Researcher: The target is the regulatory protein RecX from Flavobacteriales: MKNKLSYNELKFKMQYFCSYQERCHYEVLNKINSYNATYDEKESLITELINEDYLNETRFAKSFSRGKFKFKNWGRNRIKLELKRRRLSDINIKLGLSELDEKDYEEKFCNLFQRINNKYKNLNIMIRKKKIFDYLVYRGWEKDKIFKKINELQ

The starting minibinder is: VPEFNLEDVKKLMTPEQYEIFKKKYAEFMRELREQAGSADPLTPREANAKPRDFLREVQAELGVFPDDDDD

Backbone model:
């Protein structure tokens, strides 16, 4: 059971939450809902956080896309799916994905493909192709791109 | 430039965390006062970013609050 916070205490807690890492509206509203705030307090608080630039949906989408691409090796399909799950608008998802440089995107795909192919080098070729495909599709890489590389294997 | 109410902040931290916050906040406020007196005042957008940057620096040392959620 959570202790009730005053509006100003909750506001500071949300400012701190948003400053730790970029947050989207969906995430912050869920966090506020975990406290015993009134509807009016919640509406006022999210508005203040936006006005004070603690929250920005476009900034979140861009930061999320760069981070997941760089550190989790996600392709565009997985990034888009996770942004949709967080209720971002189509415009903000497009802006977030635009942060990914096409040369960097292709380079990461080829390096990741080669790494996974080497990991399974000793497996039967049909099993290896399936493991590569499943690994990359799950991380959101485009199926046509995967098939093209897989068909180049012996 | 928005200020943080130290009495509210104190209630949300351990005494050790609060001492660190208070020290960093005093330095932050001193820097803001110096900037306000300079020939190059901050734009409203730059000023709005300063509290967020400060809290990010605080978190690098203090970490997150004891969270009520079990995420």
């Amino acid at each position: 059971m959570k202790n009730k916070l005053s509006y100003n205490e909750l506001k500071f807690k949300m400012q701190y939450f948003c400053s730790y890492q970029e947050r989207c509206h969906y995430e912050v509203l869920n966090k506020i809902n975990s406290y015993n705030a009134t509807y009016d307090e919640k509406e006022s608080l999210i508005t203040e956080l936006i006005n004070e630039d603690y929250l920005n949906e476009t900034r979140f989408a861009k930061s999320f896309s760069r981070g997941k691409f760089k550190f989790k090796n996600w392709g565009r399909n997985r990034i888009k799916l996770e942004l949709k799950r967080r209720r971002l608008s189509d415009i903000n998802i497009k802006l977030g994905l635009s942060e990914l440089d096409e040369k960097d995107y292709e380079e990461k795909f080829c390096n990741l493909f080669q790494r996974i192919n080497n990991k399974y080098k000793n497996l039967n070729i049909m099993i290896r192709k399936k493991k590569i495909f499943d690994y990359l599709v799950y991380r959101g890489w485009e199926k046509d791109k995967i098939f093209k590389k897989i068909n180049e294997l012996q | 430039v928005p200020e943080f109410n130290l009495e509210d902040v104190k209630k949300l931290m351990t005494p050790e965390q609060y001492e660190i916050f208070k020290k960093k906040y005093a330095e932050f406020m001193r820097e803001l006062r110096e900037q306000a007196g300079s020939a190059d005042p901050l734009t409203p957008r730059e000023a709005n970013a300063k509290p967020r940057d400060f809290l990010r620096e605080v978190q690098a040392e203090l970490g997150v609050f004891p969270d009520d959620d079990d995420d």

Where do they meet?

Modeller: Mainly along a target helix bearing E9, F12, K13, Y16, S19 and Y20, and at target loop residues D53 and Y54. Every structure and effect here is a model's prediction, unverified by experiment.

Researcher: What does L62W with D68E do to affinity?

Modeller: It reduces predicted affinity. Originally, L62 in helix 3 grazes target Y16, and D68 in the tail forms a salt bridge with target K13. The variant has no reliable placement, so the cause is unclear.

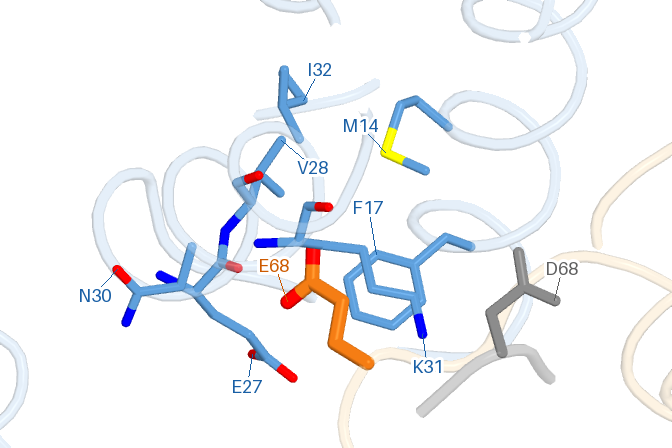
D68E on the earlier pose near target F17 and K31, with the old side chain gray, the new orange and target residues blue. Only one of the repeated predictions is pictured each time, with dashes for its possible hydrogen bonds; some don't hold up in repeat predictions, and the text doesn't count them.

Researcher: After K11S and L12F, does binding go down?

Modeller: Yes, predicted binding falls sharply, with no dependable pose. In helix 1, serine cannot keep K11's salt bridge to target E9, and phenylalanine may crowd L12's place against target E9 and F12.

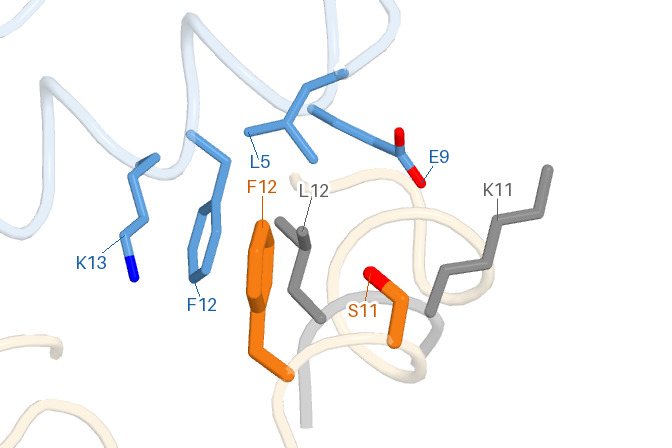
L12F and K11S near target E9, F12 and K13.

Researcher: Is L12V with Q59Y a gain-of-binding variant?

Modeller: Yes, a large predicted gain, making it the incumbent. The smaller V12 keeps target E9 and F12 and adds K13. In helix 3, Y59 gives up glutamine's hydrogen bonds to the target backbone but still lies against target Y16 and Y20, plausibly suiting those aromatic rings. Either substitution could be responsible.

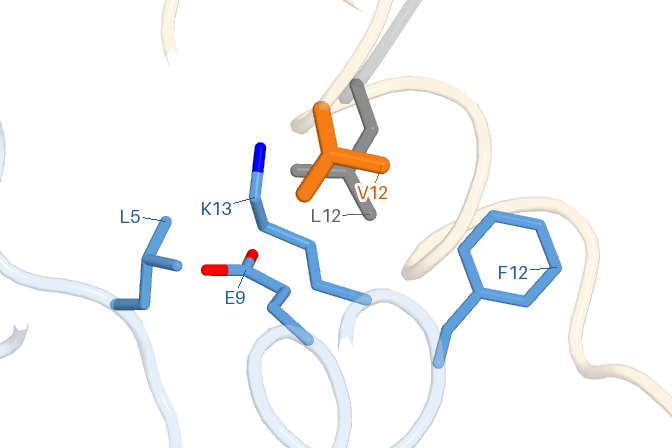
L12V near target E9, F12 and K13.

Researcher: Do R56K and Y59F improve or worsen binding?

Modeller: They worsen it greatly in the prediction. In helix 3, K56 touches target S19 but loses arginine's hydrogen bond to its backbone. F59, lacking the hydroxyl, keeps target Y16 but loses Y20. Both chemically modest changes may contribute.

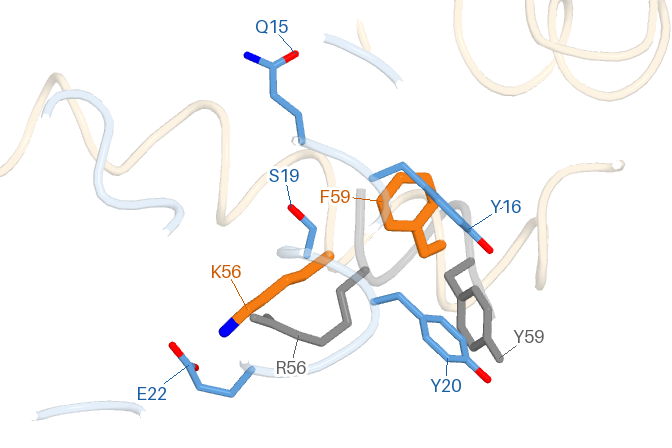
Y59F and R56K near target Y16, S19 and Y20.

Researcher: Do R56T and D67M make a weaker binder?

Modeller: Yes, much weaker, the model predicts, and its position becomes uncertain. Threonine is probably too short for R56's bond to target S19. The tail's D67 only brushed the target, but methionine also removes a charge near target lysines.

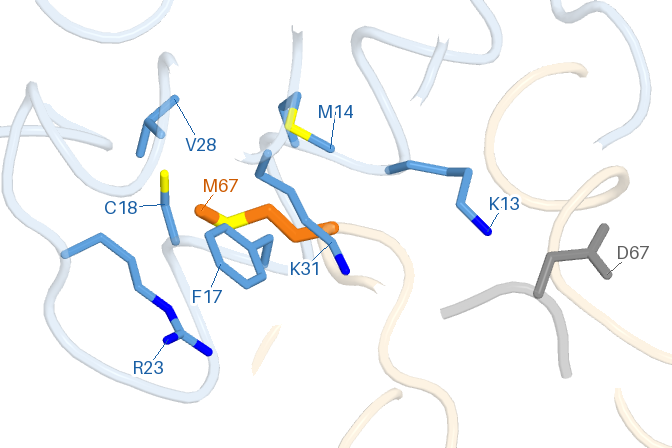
D67M on the earlier pose, near target K13, F17 and K31.

Researcher: Are D8E and L55Y likely to make it stickier?

Modeller: No, it is predicted to be far less sticky, without a settled pose. L55 in helix 3 nestles among target F12, Q15, Y16 and S19, where tyrosine may not fit. Glutamate in helix 1 retains D8's negative charge beside target E9.

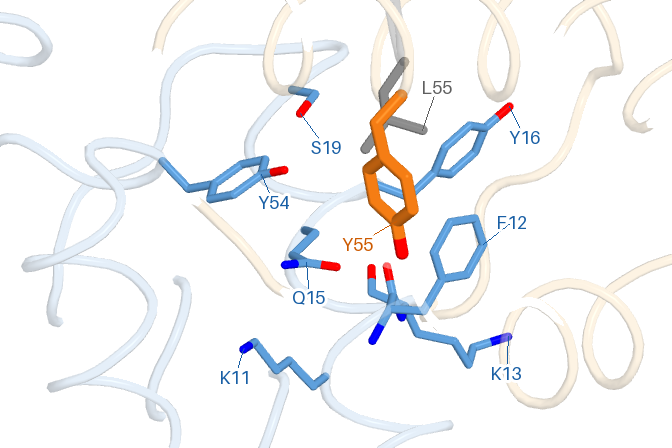
L55Y on the earlier pose, near target F12, Q15 and Y16.

Researcher: What do V9M and D68V do to affinity?

Modeller: They reduce predicted affinity greatly. M9 in helix 1 meets target F12 as valine did. V68 loses the salt bridge to target K13 and a hydrogen bond to target Y35, suggesting that a nonpolar residue suits this spot poorly.

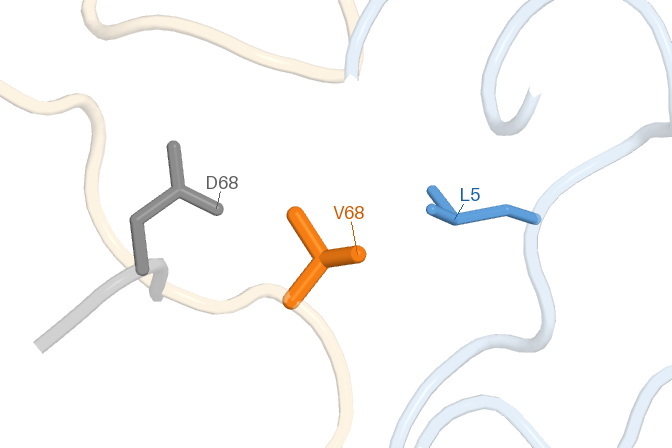
D68V near target L5, with the old binder laid onto the new pose.

Researcher: Does binding drop after F65V and D68Y?

Modeller: Yes, steeply in the prediction, leaving no trustworthy pose. Valine may be too short to replace loop residue F65 against target F12 and Y16, and tyrosine removes D68's charge.

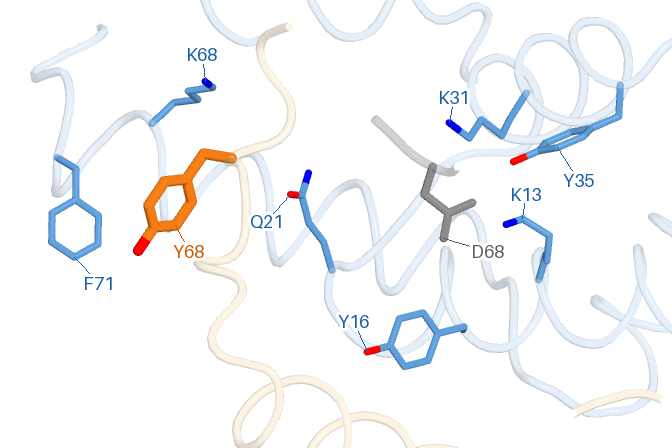
D68Y on the earlier pose, near target K13, K31 and Y35.

Researcher: Do F4T, P51I and D71Y together gain binding?

Modeller: No, the predicted loss is large and the placement unresolved. Loop residue F4 covered target F12 and Q15, which small, polar threonine probably cannot do. P51 in helix 3 only skimmed target Y54, and terminal D71 had no stable partner.

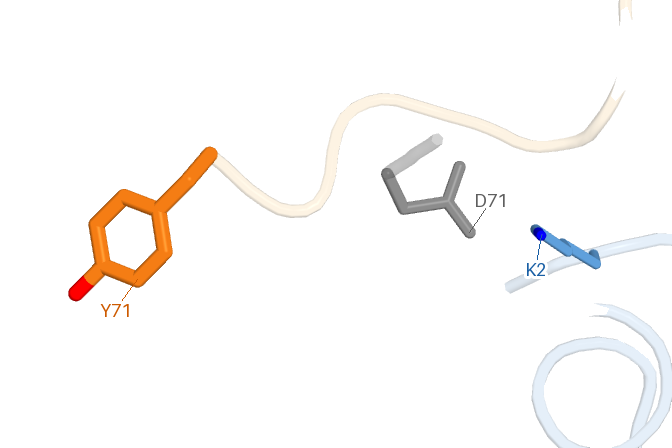
D71Y on the earlier pose, near target K2.

Researcher: Is binding better or worse with R52I and D68Y?

Modeller: Far worse, as modelled, with no clear pose. R52 in helix 3 rested against target Y54 and held target D53 through a salt bridge and a hydrogen bond to its backbone. Isoleucine can form neither bond, and D68's charge goes too.

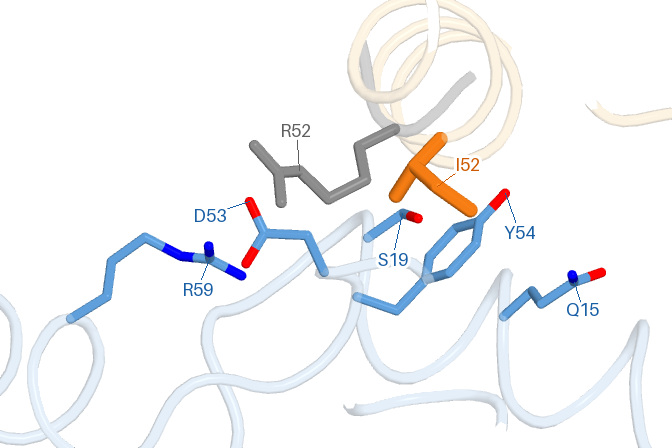
R52I on the earlier pose, near target D53, Y54 and R59.

Researcher: Do V58M and D68W weaken the binder?

Modeller: Yes, predicted binding is much weaker, and the arrangement is uncertain. Methionine lengthens helix 3's V58 where it meets target Y16, while tryptophan replaces an acid beside target K13. Either could be disruptive.

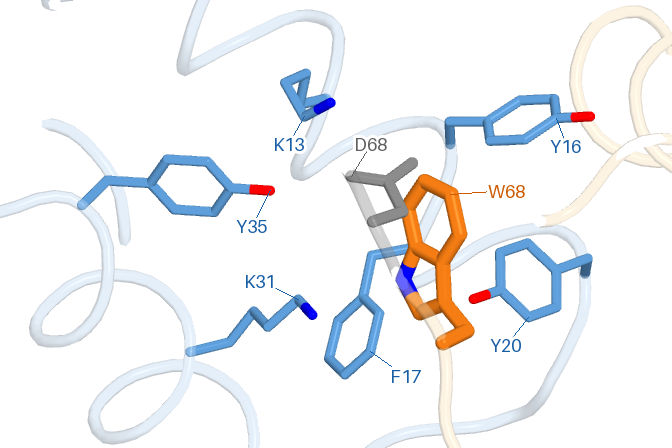
D68W on the earlier pose, near target K13, K31 and Y35.

Researcher: Would N48F and F65L make it stickier?

Modeller: Yes, it is predicted to be stickier and becomes the incumbent. In helix 3, N48 hardly reached target E52, whereas F48 lies against E52 and D53, perhaps burying more surface. L65 keeps target Y16 and trades target F12 for K13. Their contributions cannot be separated.

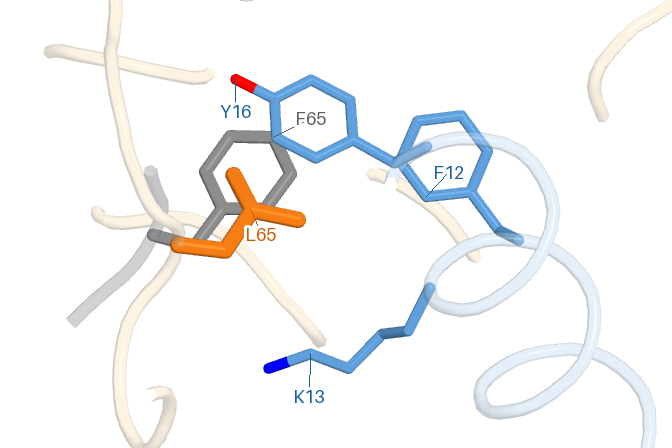
F65L near target F12, K13 and Y16.

Researcher: How do F48P, Y59L and P66D affect affinity?

Modeller: Predicted affinity is greatly reduced. P48 loses phenylalanine's contacts and may distort helix 3, where R52 lets go of target D53. D66 loses the backbone hydrogen bond that the tail's proline made to target K13. L59 still reaches target Y16 and Y20.

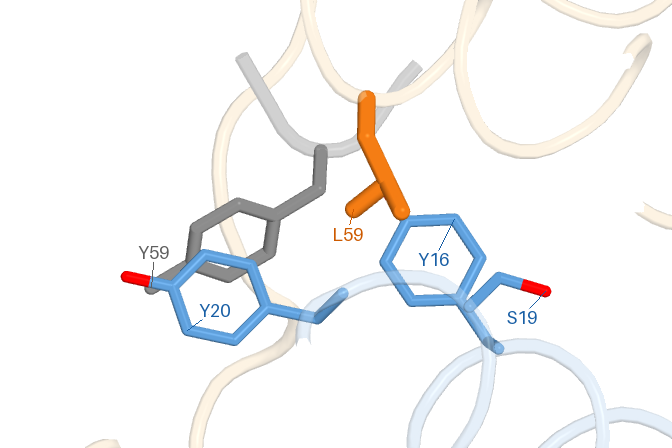
Y59L near target Y16, S19 and Y20.

Researcher: Does binding decline with L55Q, G63I and L65E?

Modeller: Yes, the predicted decline is large, with no credible pose. Polar side chains replace the leucines against target Y16. Isoleucine may also restrict the loop where G63's backbone hydrogen-bonds to that tyrosine.

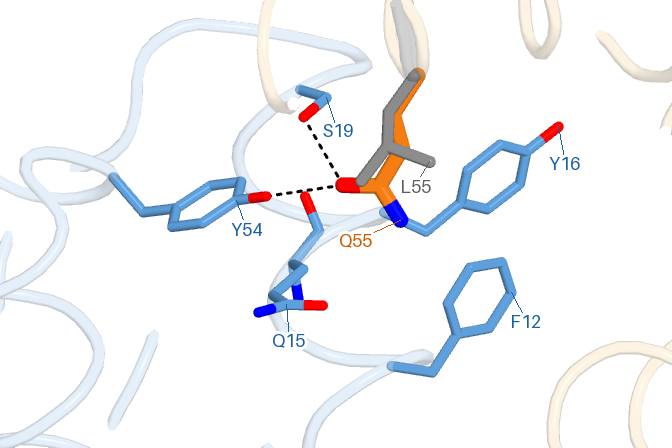
L55Q near target F12, Q15 and Y16.

Researcher: Should G63M with L65F count as gaining binding?

Modeller: No, it loses heavily in the prediction. Both positions lose steady contact with the target, including Y16. Earlier incumbents accommodated F65, so losing glycine's flexibility seems the likelier cause.

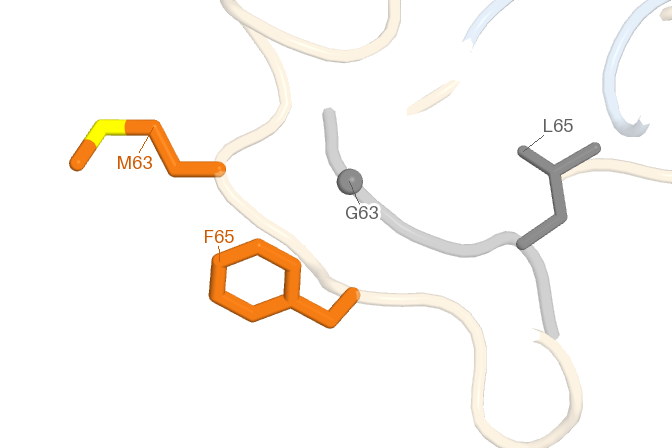
L65F and G63M, with the old binder laid onto the new pose and no target residue close enough to draw.

Researcher: Do N5D, D8A and P51A help or hurt binding?

Modeller: They improve predicted binding, and this becomes the incumbent. Loop residue 5, previously unengaged, now hydrogen-bonds to target N8. A8 keeps its contacts with target N8 and E9, presumably without aspartate's repulsion from E9. A51 still just skims target Y54, while binder R45 gains a salt bridge to target D53. No substitution is isolated.

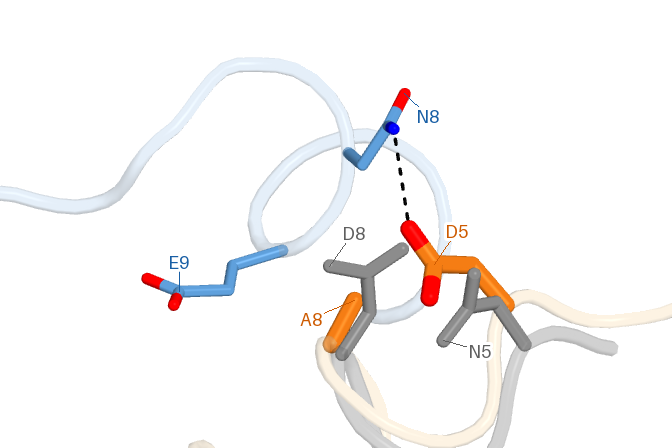
D8A and N5D near target N8 and E9.

Researcher: Is the binder weaker with Y18F, V58I and D68E?

Modeller: No, predicted binding is about unchanged, so the incumbent stays. Position 18 in helix 2 has no steady partner either way, and I58 meets target Y16 as valine did. E68 loses aspartate's contacts with target K13, K31 and Y35, so the contacts don't explain the tie.

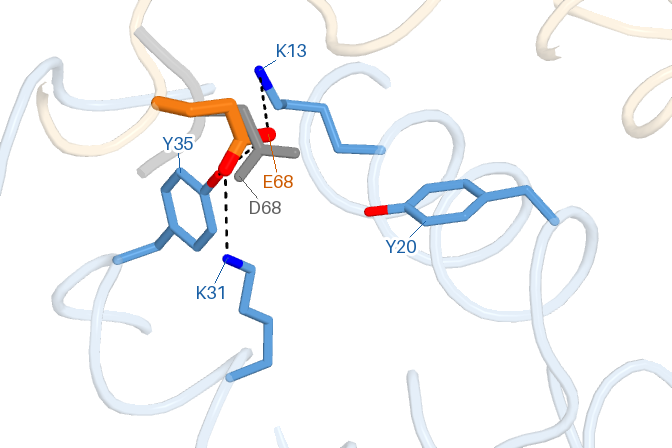
D68E near target K13, K31 and Y35.

Researcher: Are V1M and D68E likely to add stickiness?

Modeller: No, predicted binding stays about level, and the incumbent remains. Position 1 stays unengaged, and E68 only brushes aspartate's partners. Keeping the negative charge may matter more than the exact bonds.

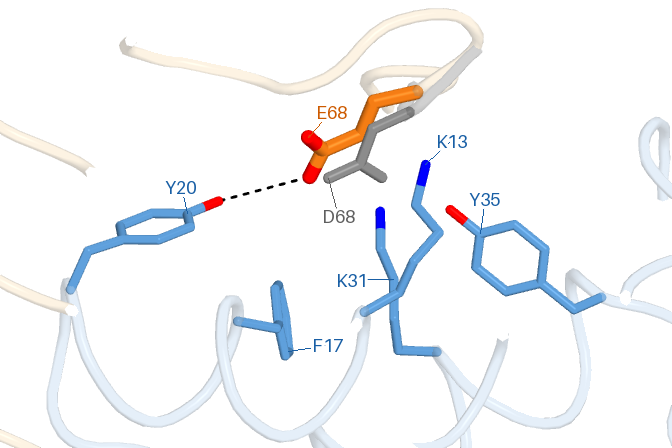
D68E near target K13, F17, K31 and Y35.

Researcher: Which design is best overall?

Modeller: The one carrying N5D, D8A, L12V, N48F, P51A, Q59Y and F65L. It is predicted to bind far better than the start, with a confidently modelled interface: VPEFDLEAVKKVMTPEQYEIFKKKYAEFMRELREQAGSADPLTPREAFAKARDFLREVYAELGVLPDDDDD

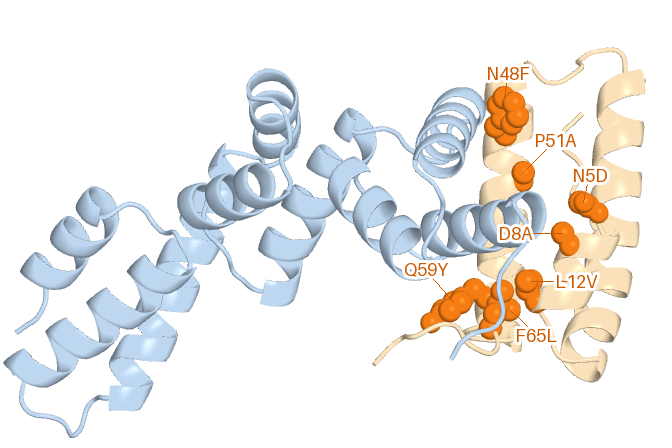
The final complex, with the target pale blue, the binder pale orange and side chains that differ from the start as orange spheres.

Researcher: What does this target want from a binder?

Modeller: Substitutions came in groups, so individual preferences are inferences. The predictions favor nonpolar cover for target F12 and Y16 from binder F4, V9, V12, L55, L65 and valine or isoleucine at 58, with tyrosine at 59 against target Y16 and Y20. Around that core, they favor binder R52 for target D53, R56 for target S19's backbone, F48 against target E52, D5 for target N8, and a small neutral residue at 8 beside target E9. The tail appears to need glycine at 63, proline at 66 and an acid at 68, near target lysines. They argue against aromatic bulk at 12 or 55, polar replacements for the core leucines, proline at 48, and losing either arginine or the charge at 68.